# Shaping a minibinder for a Bacillales periplasmic binding fold protein

The target is a type 1 periplasmic binding fold superfamily protein from Bacillales, or possibly one domain of it. Its site consists mostly of β-strands, mixing acidic, polar and hydrophobic side chains.

Target sequence: MKHTWIISLTSLLFILTACAPEAEIGHIEEETEIFLFSEGGDASISLNALMNNQSERPSDELILHLEVNDEEARDLFSEPELLTESEDETFAIGGGERFMVSETYLLDEAPEDPETLSGVIDGVIINEDGEEVYRFTFDQVEEA

The starting binder, 73 residues long and the current lead at the outset: QRFHLGYRKFQGLPIYRLRLQLGDGDDEEREELAEEFEEAFEELWEEVDEDDDEDDREYLEAFRRQVEKIIQQ

Structure prediction before any mutation:
Amino acid sequence: MKHTWIISLTSLLFILTACAPEAEIGHIEEETEIFLFSEGGDASISLNALMNNQSERPSDELILHLEVNDEEARDLFSEPELLTESEDETFAIGGGERFMVSETYLLDEAPEDPETLSGVIDGVIINEDGEEVYRFTFDQVEEA
Amino acid sequence: QRFHLGYRKFQGLPIYRLRLQLGDGDDEEREELAEEFEEAFEELWEEVDEDDDEDDREYLEAFRRQVEKIIQQ
């Protein structure tokens, strides 16, 4: 019976460690894409992301951070800082639930081949402590 | 915040934002969310219709259909 107390203390310490980020964040690739539309030399994209929580526990408050991972692609954006969500617009995803974000960003010019946008933007999901909890890439591009 | 659809102009170009929390699939909740979205989209459509050509309108219709599909899942 004395060993039970030692095990319980160790289990308590393990439980405290296990309470840190229990949610399992992911995305749904089929609904995560870039829509490009251009008109008379002007262009913009809509970044659509469908995220999910595959666990039964609600997530912490999250921030979706958008990163351009290609130097040539960065030159296409007139105001690349618009690709970053603010801390004021955090979200949480309940257990087994989904969360959709869609937002428009301006380009300096239309790319000649829309497929050059494939894979150049990462979605980075960050908790309030600044830790990356999930990362995905926008691989699908459609022309409107 | 379960539903947010924002629209604004930036340097004369339309910019929209959607943030949508999808619940556990309760039919009544999905119907309410679809009605809220439809109402918000109609307001957005009226703002955009004056300034847009046909291509922008077709894009916004595709956006509407995608959102409605996701809500029903």

Every structure and binding outcome here is computed, not measured.

## Trial 1

Q: Binder Ile15 grazes target Thr104, Tyr16 hydrogen-bonds to target Ser46 and Thr104, and Gln73 to target Arg98. Evaluate I15L/Y16E/Q73R: is the predicted binder better, worse or equivalent?

A: Much worse, with no reliable placement on the target. Adding acid near an acidic surface, or arginine beside arginine, could be responsible.

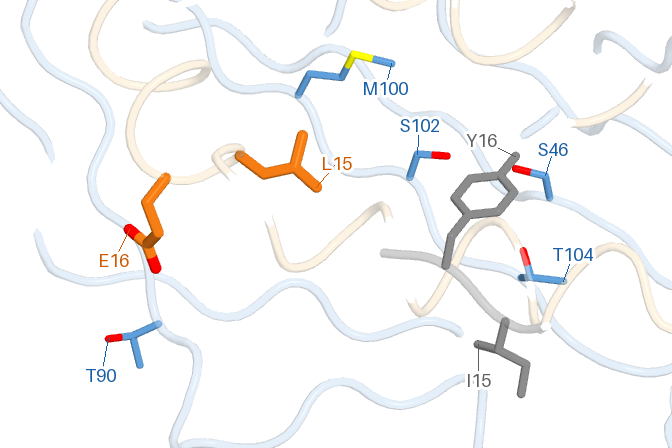
Y16E and I15L overlaid on the earlier pose near target Ser46, Ser102 and Thr104, with old side chains gray, new ones orange and target residues blue. Only one of the repeated predictions is pictured each time, with dashes for its possible hydrogen bonds; only those that persist from model to model count as bonds in the text.

## Trial 2

Q: Besides Tyr16, the binder has Gly23 brushing target Glu97 and Tyr59, in its second helix, against target Phe35, Phe37 and Ala144. Is Y16K/G23Q/Y59T predicted to harm or help?

A: It is very harmful, and the model cannot settle on a complex. Removing both aromatic rings may strip away too much contact surface.

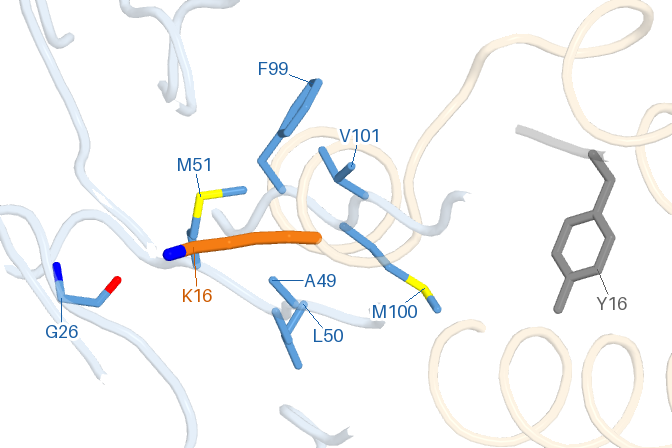
Y16K overlaid on the earlier pose, with target Leu50, Phe99 and Met100.

## Trial 3

Q: Binder Gln21 rests on target Phe99, Gly23 skims target Glu97, and Tyr59 covers the target's two phenylalanines, Phe35 and Phe37. Is predicted binding lower or higher after Q21L/G23K/Y59L?

A: Lower, and the docking becomes uncertain. Leucine may cover those rings less well, though the replacements cannot be separated.

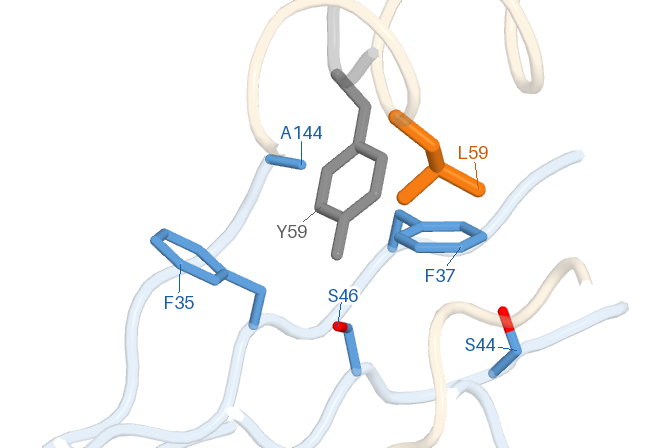
Y59L overlaid on the earlier pose near target Phe35, Phe37 and Ala144.

## Trial 4

Q: Binder Gln11 grazes target Glu79, Leu20 pairs backbones with target Met100 and lies against it, and Tyr59 meets target Phe35 and Phe37. Should I worry that Q11M/L20Q/Y59F might wreck binding?

A: Yes, binding is predicted to worsen sharply, with no dependable arrangement. Position 59 stays aromatic, so polar glutamine beside the target's methionine is a plausible suspect.

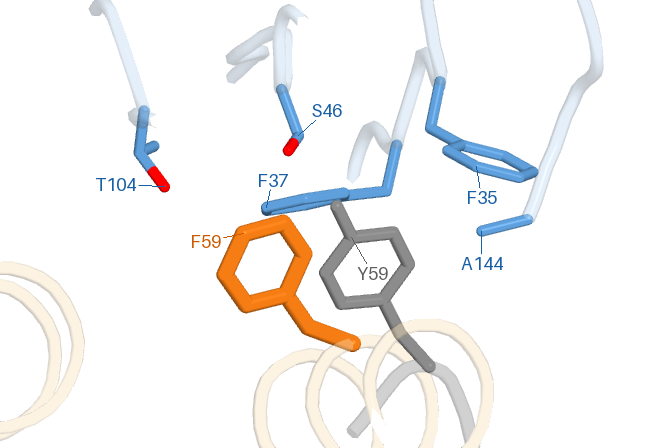
Y59F overlaid on the earlier pose near target Phe35, Phe37 and Ser46.

## Trial 5

Q: I'm considering ordering L20M/L22G/Y59V. Binder Leu20 and Leu22 pair with target Met100 and Arg98, while Tyr59 covers target Phe35 and Phe37. Is it expected to bind better or worse than the current lead?

A: Far worse, without a trustworthy complex. Glycine may loosen the binder's strand, and valine may be too small at 59.

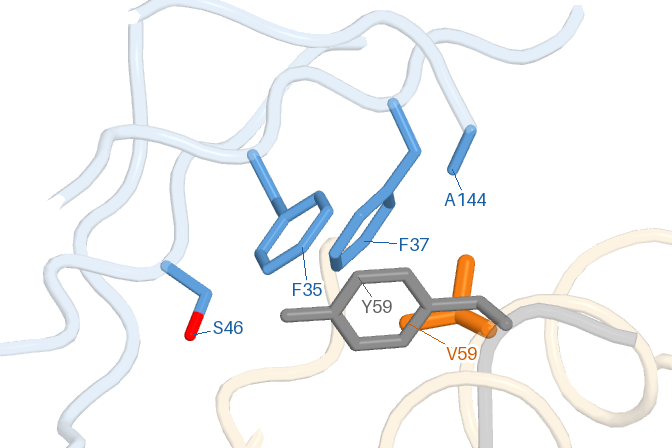
Y59V overlaid on the earlier pose near target Phe35, Phe37 and Ala144.

## Trial 6

Q: Binder Tyr16 hydrogen-bonds to target Ser46 and pairs backbones with target Thr104. Evaluate Y16A alone: better, worse or equivalent in the prediction?

A: Worse. Ala16 only brushes target Ser102, Glu103 and Thr104, and both bonds disappear, although binder Phe10 picks up target Leu82. A large side chain probably helps seat this stretch of strand.

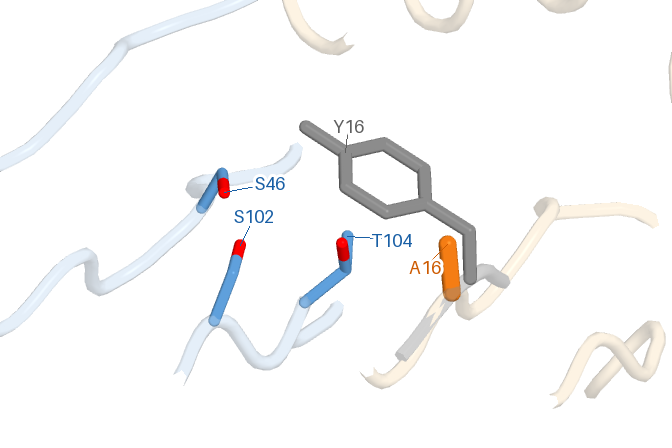
Y16A with target Ser46, Ser102 and Thr104.

## Trial 7

Q: Binder Leu18 lies against target Met100 and pairs backbones with target Ser102. Is L18V harmful or helpful to the modelled complex?

A: Harmful. The backbone bond survives and binder Phe10 gains target Leu82, but the methionine contact goes. Valine suits strands, yet seems too short here.

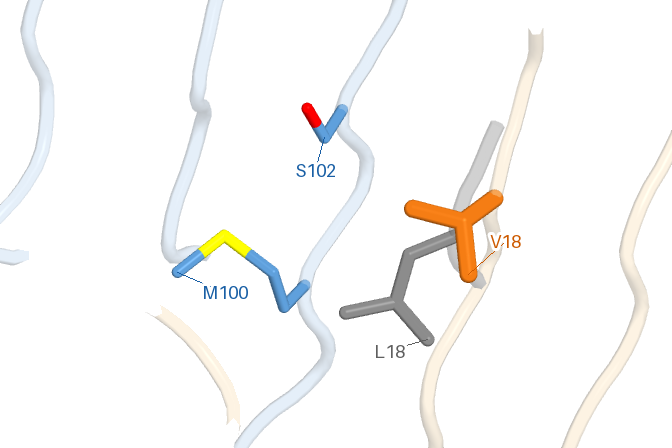
L18V with target Met100 and Ser102.

## Trial 8

Q: Binder Leu20 sits on target Met100, Gly23 skims target Glu97, and Asp53 lies near like-charged target Glu39. Is predicted binding lower or higher after L20W/G23R/D53H?

A: Much lower, with no convincing placement. Tryptophan's bulk may disturb the strand pairing, masking any relief from charge repulsion.

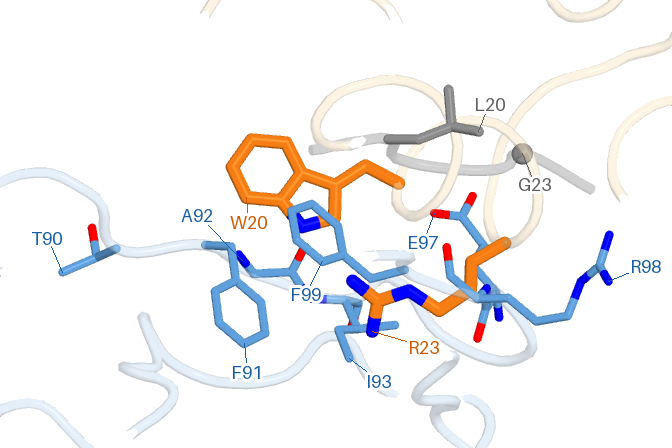
L20W and G23R overlaid on the earlier pose near target Glu97, Arg98 and Phe99.

## Trial 9

Q: Binder Arg19 leans on target Glu89 and Phe99, holding Glu89 by a salt bridge and a hydrogen bond to its backbone. Should I worry about R19K?

A: Yes, binding is predicted to worsen. Lysine keeps these interactions except the packing against Glu89, while binder Gln11 gains target Leu106. Arginine's broad, flat tip may fit more snugly.

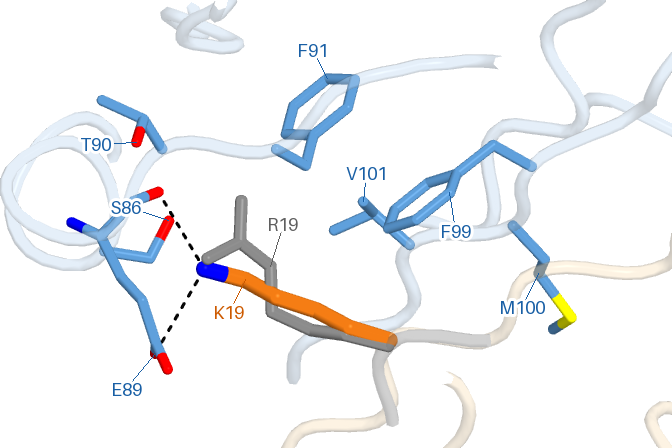
R19K with target Glu89 and Phe99.

## Trial 10

Q: Binder Tyr16 bonds to target Ser46 and Thr104, Asp24 grazes target Glu97, and Tyr59 covers target Phe35 and Phe37. If I order Y16L/D24K/Y59M, should I expect better or worse binding?

A: Predicted binding drops steeply, and the binder's position is unresolved. Hydrophobicity alone may not substitute for the rings, though no replacement is isolated.

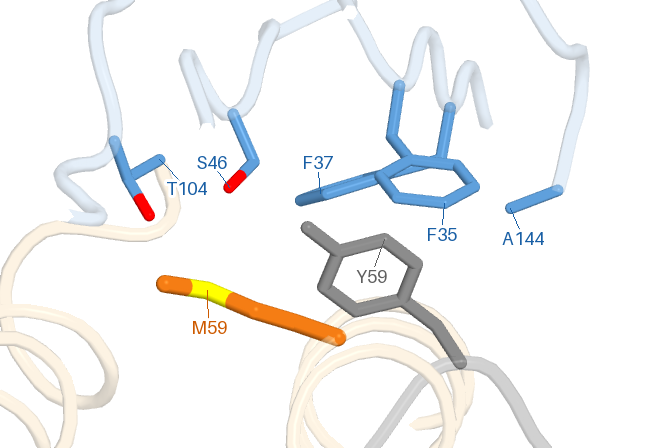
Y59M overlaid on the earlier pose near target Phe35, Phe37 and Ala144.

## Trial 11

Q: Binder Arg19 spans target Glu89 and Phe99. Evaluate R19V: is the predicted binder better, worse or equivalent?

A: Much worse, with no reliable docking. Valine lacks both the reach and the charge that lysine retains, which likely explains the larger loss.

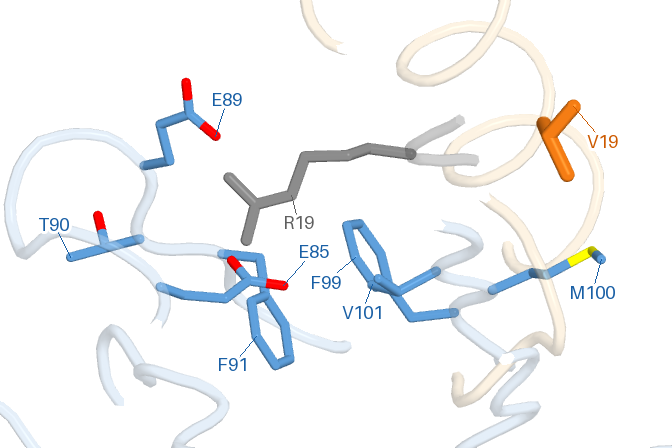
R19V overlaid on the earlier pose near target Glu89 and Phe99.

## Trial 12

Q: Binder Leu20 meets target Met100 through both backbone and side chain. Is L20Y predicted to harm or help?

A: It is very harmful, leaving the complex uncertain. A rigid ring with a polar tip probably fits poorly in leucine's space.

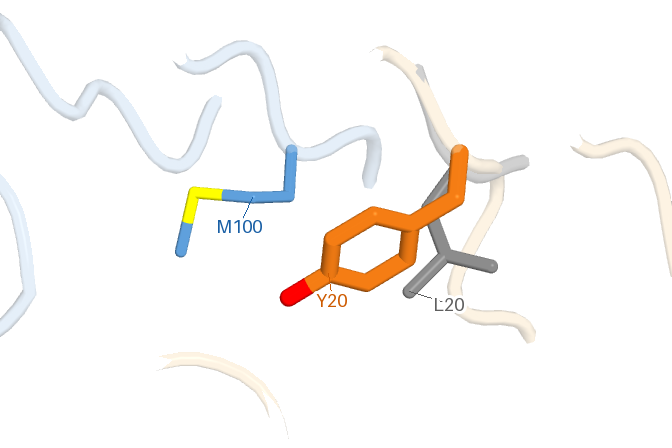
L20Y with target Met100.

## Trial 13

Q: Binder Ile15 grazes target Thr104, Arg17 forms salt bridges with target Glu89 and Glu103, and Leu22 pairs with target Arg98. Is predicted binding lower or higher after I15V/R17L/L22G?

A: Far lower, and no dependable arrangement emerges. Leucine cannot form salt bridges and glycine may fray the strand; either could account for it.

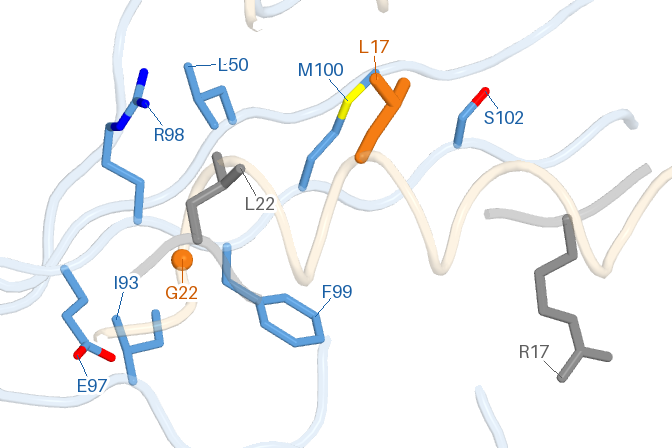
R17L and L22G overlaid on the earlier pose near target Arg98, Phe99 and Ser102.

## Trial 14

Q: Binder Gln66, in the second helix, hydrogen-bonds to target Asn48. Should I worry that Q66K might wreck binding?

A: No, binding is predicted to improve greatly. Lys66 gives up that bond, forms salt bridges with target Glu33 and Glu142, and lies along Glu33 and Phe35. A long, positive side chain apparently suits this acidic patch beside an aromatic ring. This variant becomes the current lead.

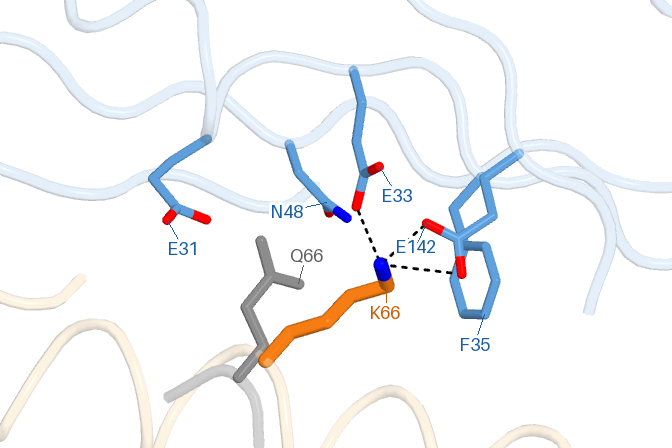
Q66K with target Glu33, Phe35, Asn48 and Glu142.

## Trial 15

Q: Binder Phe10 rests on target Leu106, Ala62 on target Phe35, and Asp27 has no lasting target contact. If I order F10K/D27A/A62K, should I expect better or worse binding than the current lead?

A: Better; predicted binding improves. Lys10 keeps Leu106 and adds a salt bridge to target Glu79, Lys62 reaches target Ala144 as well as Phe35, and Ala27 stays off the interface. Binder Gln11 gains Leu106, and Tyr59 bonds to target Ser46. A more positive binder may suit this acidic target, but credit cannot be divided. All three replacements join Q66K in the current lead.

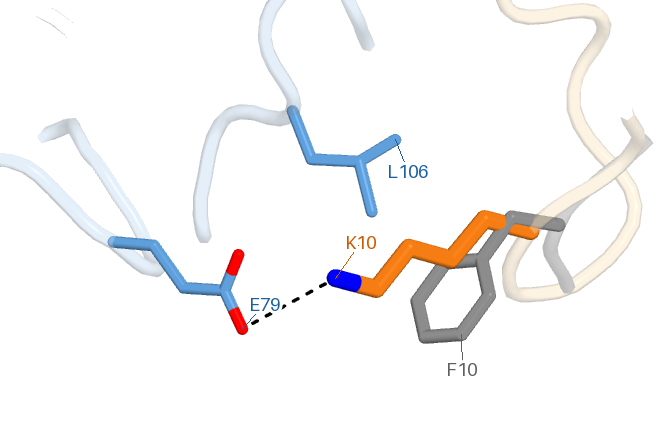
F10K with target Glu79 and Leu106.

## Trial 16

Q: Binder Ile15 now sits against target Thr104 and Leu106. Evaluate I15V: better, worse or equivalent in the prediction?

A: Roughly equivalent. Valine keeps Thr104 but loses Leu106, suggesting that contact matters little. The current lead retains isoleucine.

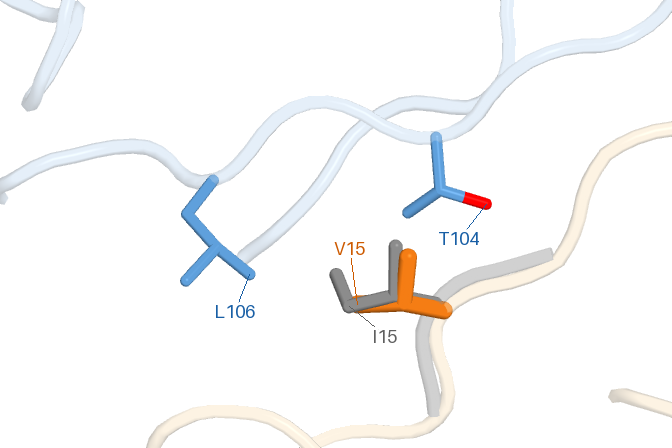
I15V with target Thr104 and Leu106.

## Trial 17

Q: Binder Tyr16 bonds to target Ser46 and Thr104, Leu20 pairs with target Met100, and Lys66 bridges target Glu33 and Glu142. Is Y16F/L20M/K66H predicted to harm or help?

A: Neither; it is roughly neutral and is not carried forward. Phe16 keeps Thr104 but loses Ser46, and Met20 preserves leucine's contacts. His66 trades the salt bridges for hydrogen bonds to target Glu31 and Glu33, nestling against those residues, Phe35 and Asn48. Elsewhere, binder Gln21, Leu22 and Lys62 gain contacts, while Tyr59 loses Phe35 and Ser46. Gains and losses may cancel.

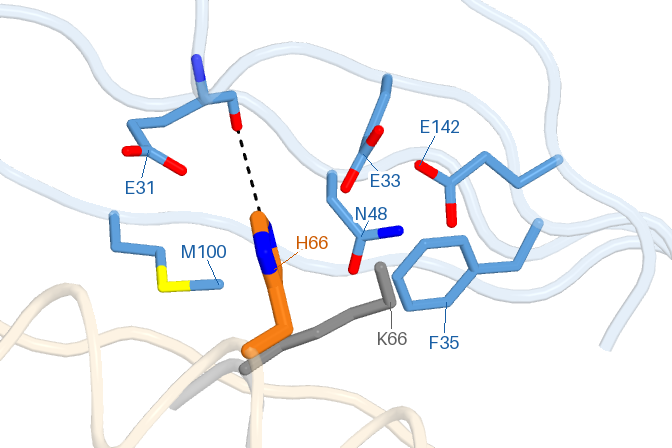
K66H with target Glu31, Glu33, Phe35 and Asn48.

## Trial 18

Q: Binder Ile70, late in the second helix, nestles among target Glu31, Leu50 and Met100, and its backbone bonds to target Arg98. Is predicted binding lower or higher after I70G?

A: Much lower. Glycine merely brushes Arg98 and Met100. Binder Gln73 loses its bond to Arg98, Tyr16 no longer packs against target Ser46, and binder Arg30 approaches like-charged Arg98. Glycine likely leaves a hydrophobic gap and weakens the helix.

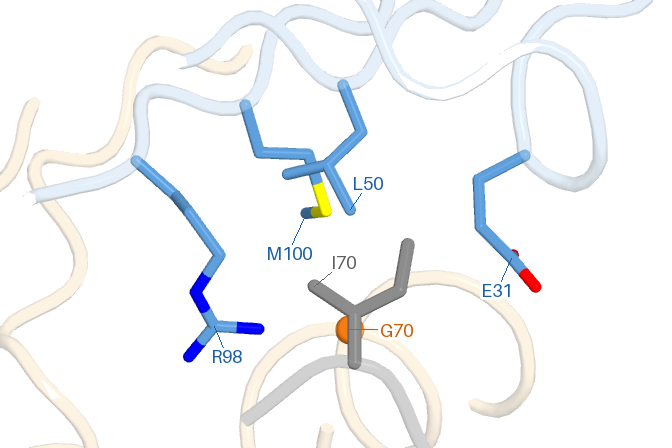
I70G with target Glu31, Leu50, Arg98 and Met100.

## What this target wants

The best design comes from trial 15 and carries F10K/D27A/A62K/Q66K. It is predicted to bind far better than the start, with a confidently modelled interface.

Final sequence: QRFHLGYRKKQGLPIYRLRLQLGDGDAEEREELAEEFEEAFEELWEEVDEDDDEDDREYLEKFRRKVEKIIQQ

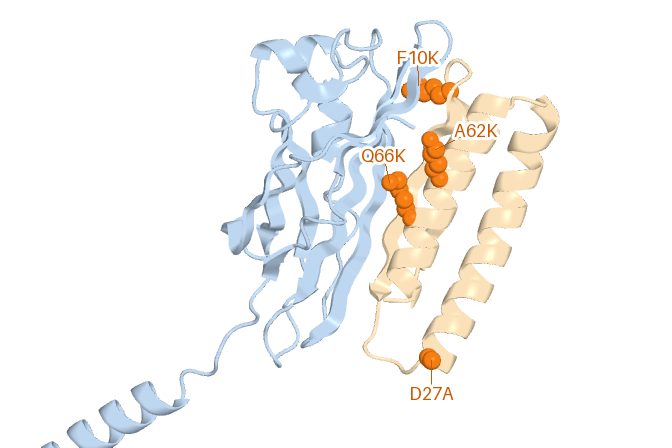
The whole final complex, with the target pale blue, the binder pale orange and side chains that differ from the start as orange spheres.

The predictions favor a binder strand whose positions 16, 18, 20 and 22 pair with target Thr104, Ser102, Met100 and Arg98. They favor an aromatic ring at 16, leucine at 18, and leucine or perhaps methionine at 20. Arginine at 19 suits target Glu89 and Phe99, while 15 accepts isoleucine or valine.

On the binder's helix, they favor hydrophobic Ile70 against target Leu50 and Met100, and Lys66 between target Glu33 and Glu142, with histidine a possible alternative. Lysines at 10 and 62 look useful, and Arg17, Leu22 and Tyr59 seem worth keeping, but none of these five positions is tested alone.

The predictions argue against shrinking binder positions 16, 18 or 70, replacing Arg19 even with lysine, or putting tyrosine, and probably other bulky rings or polar side chains, at 20.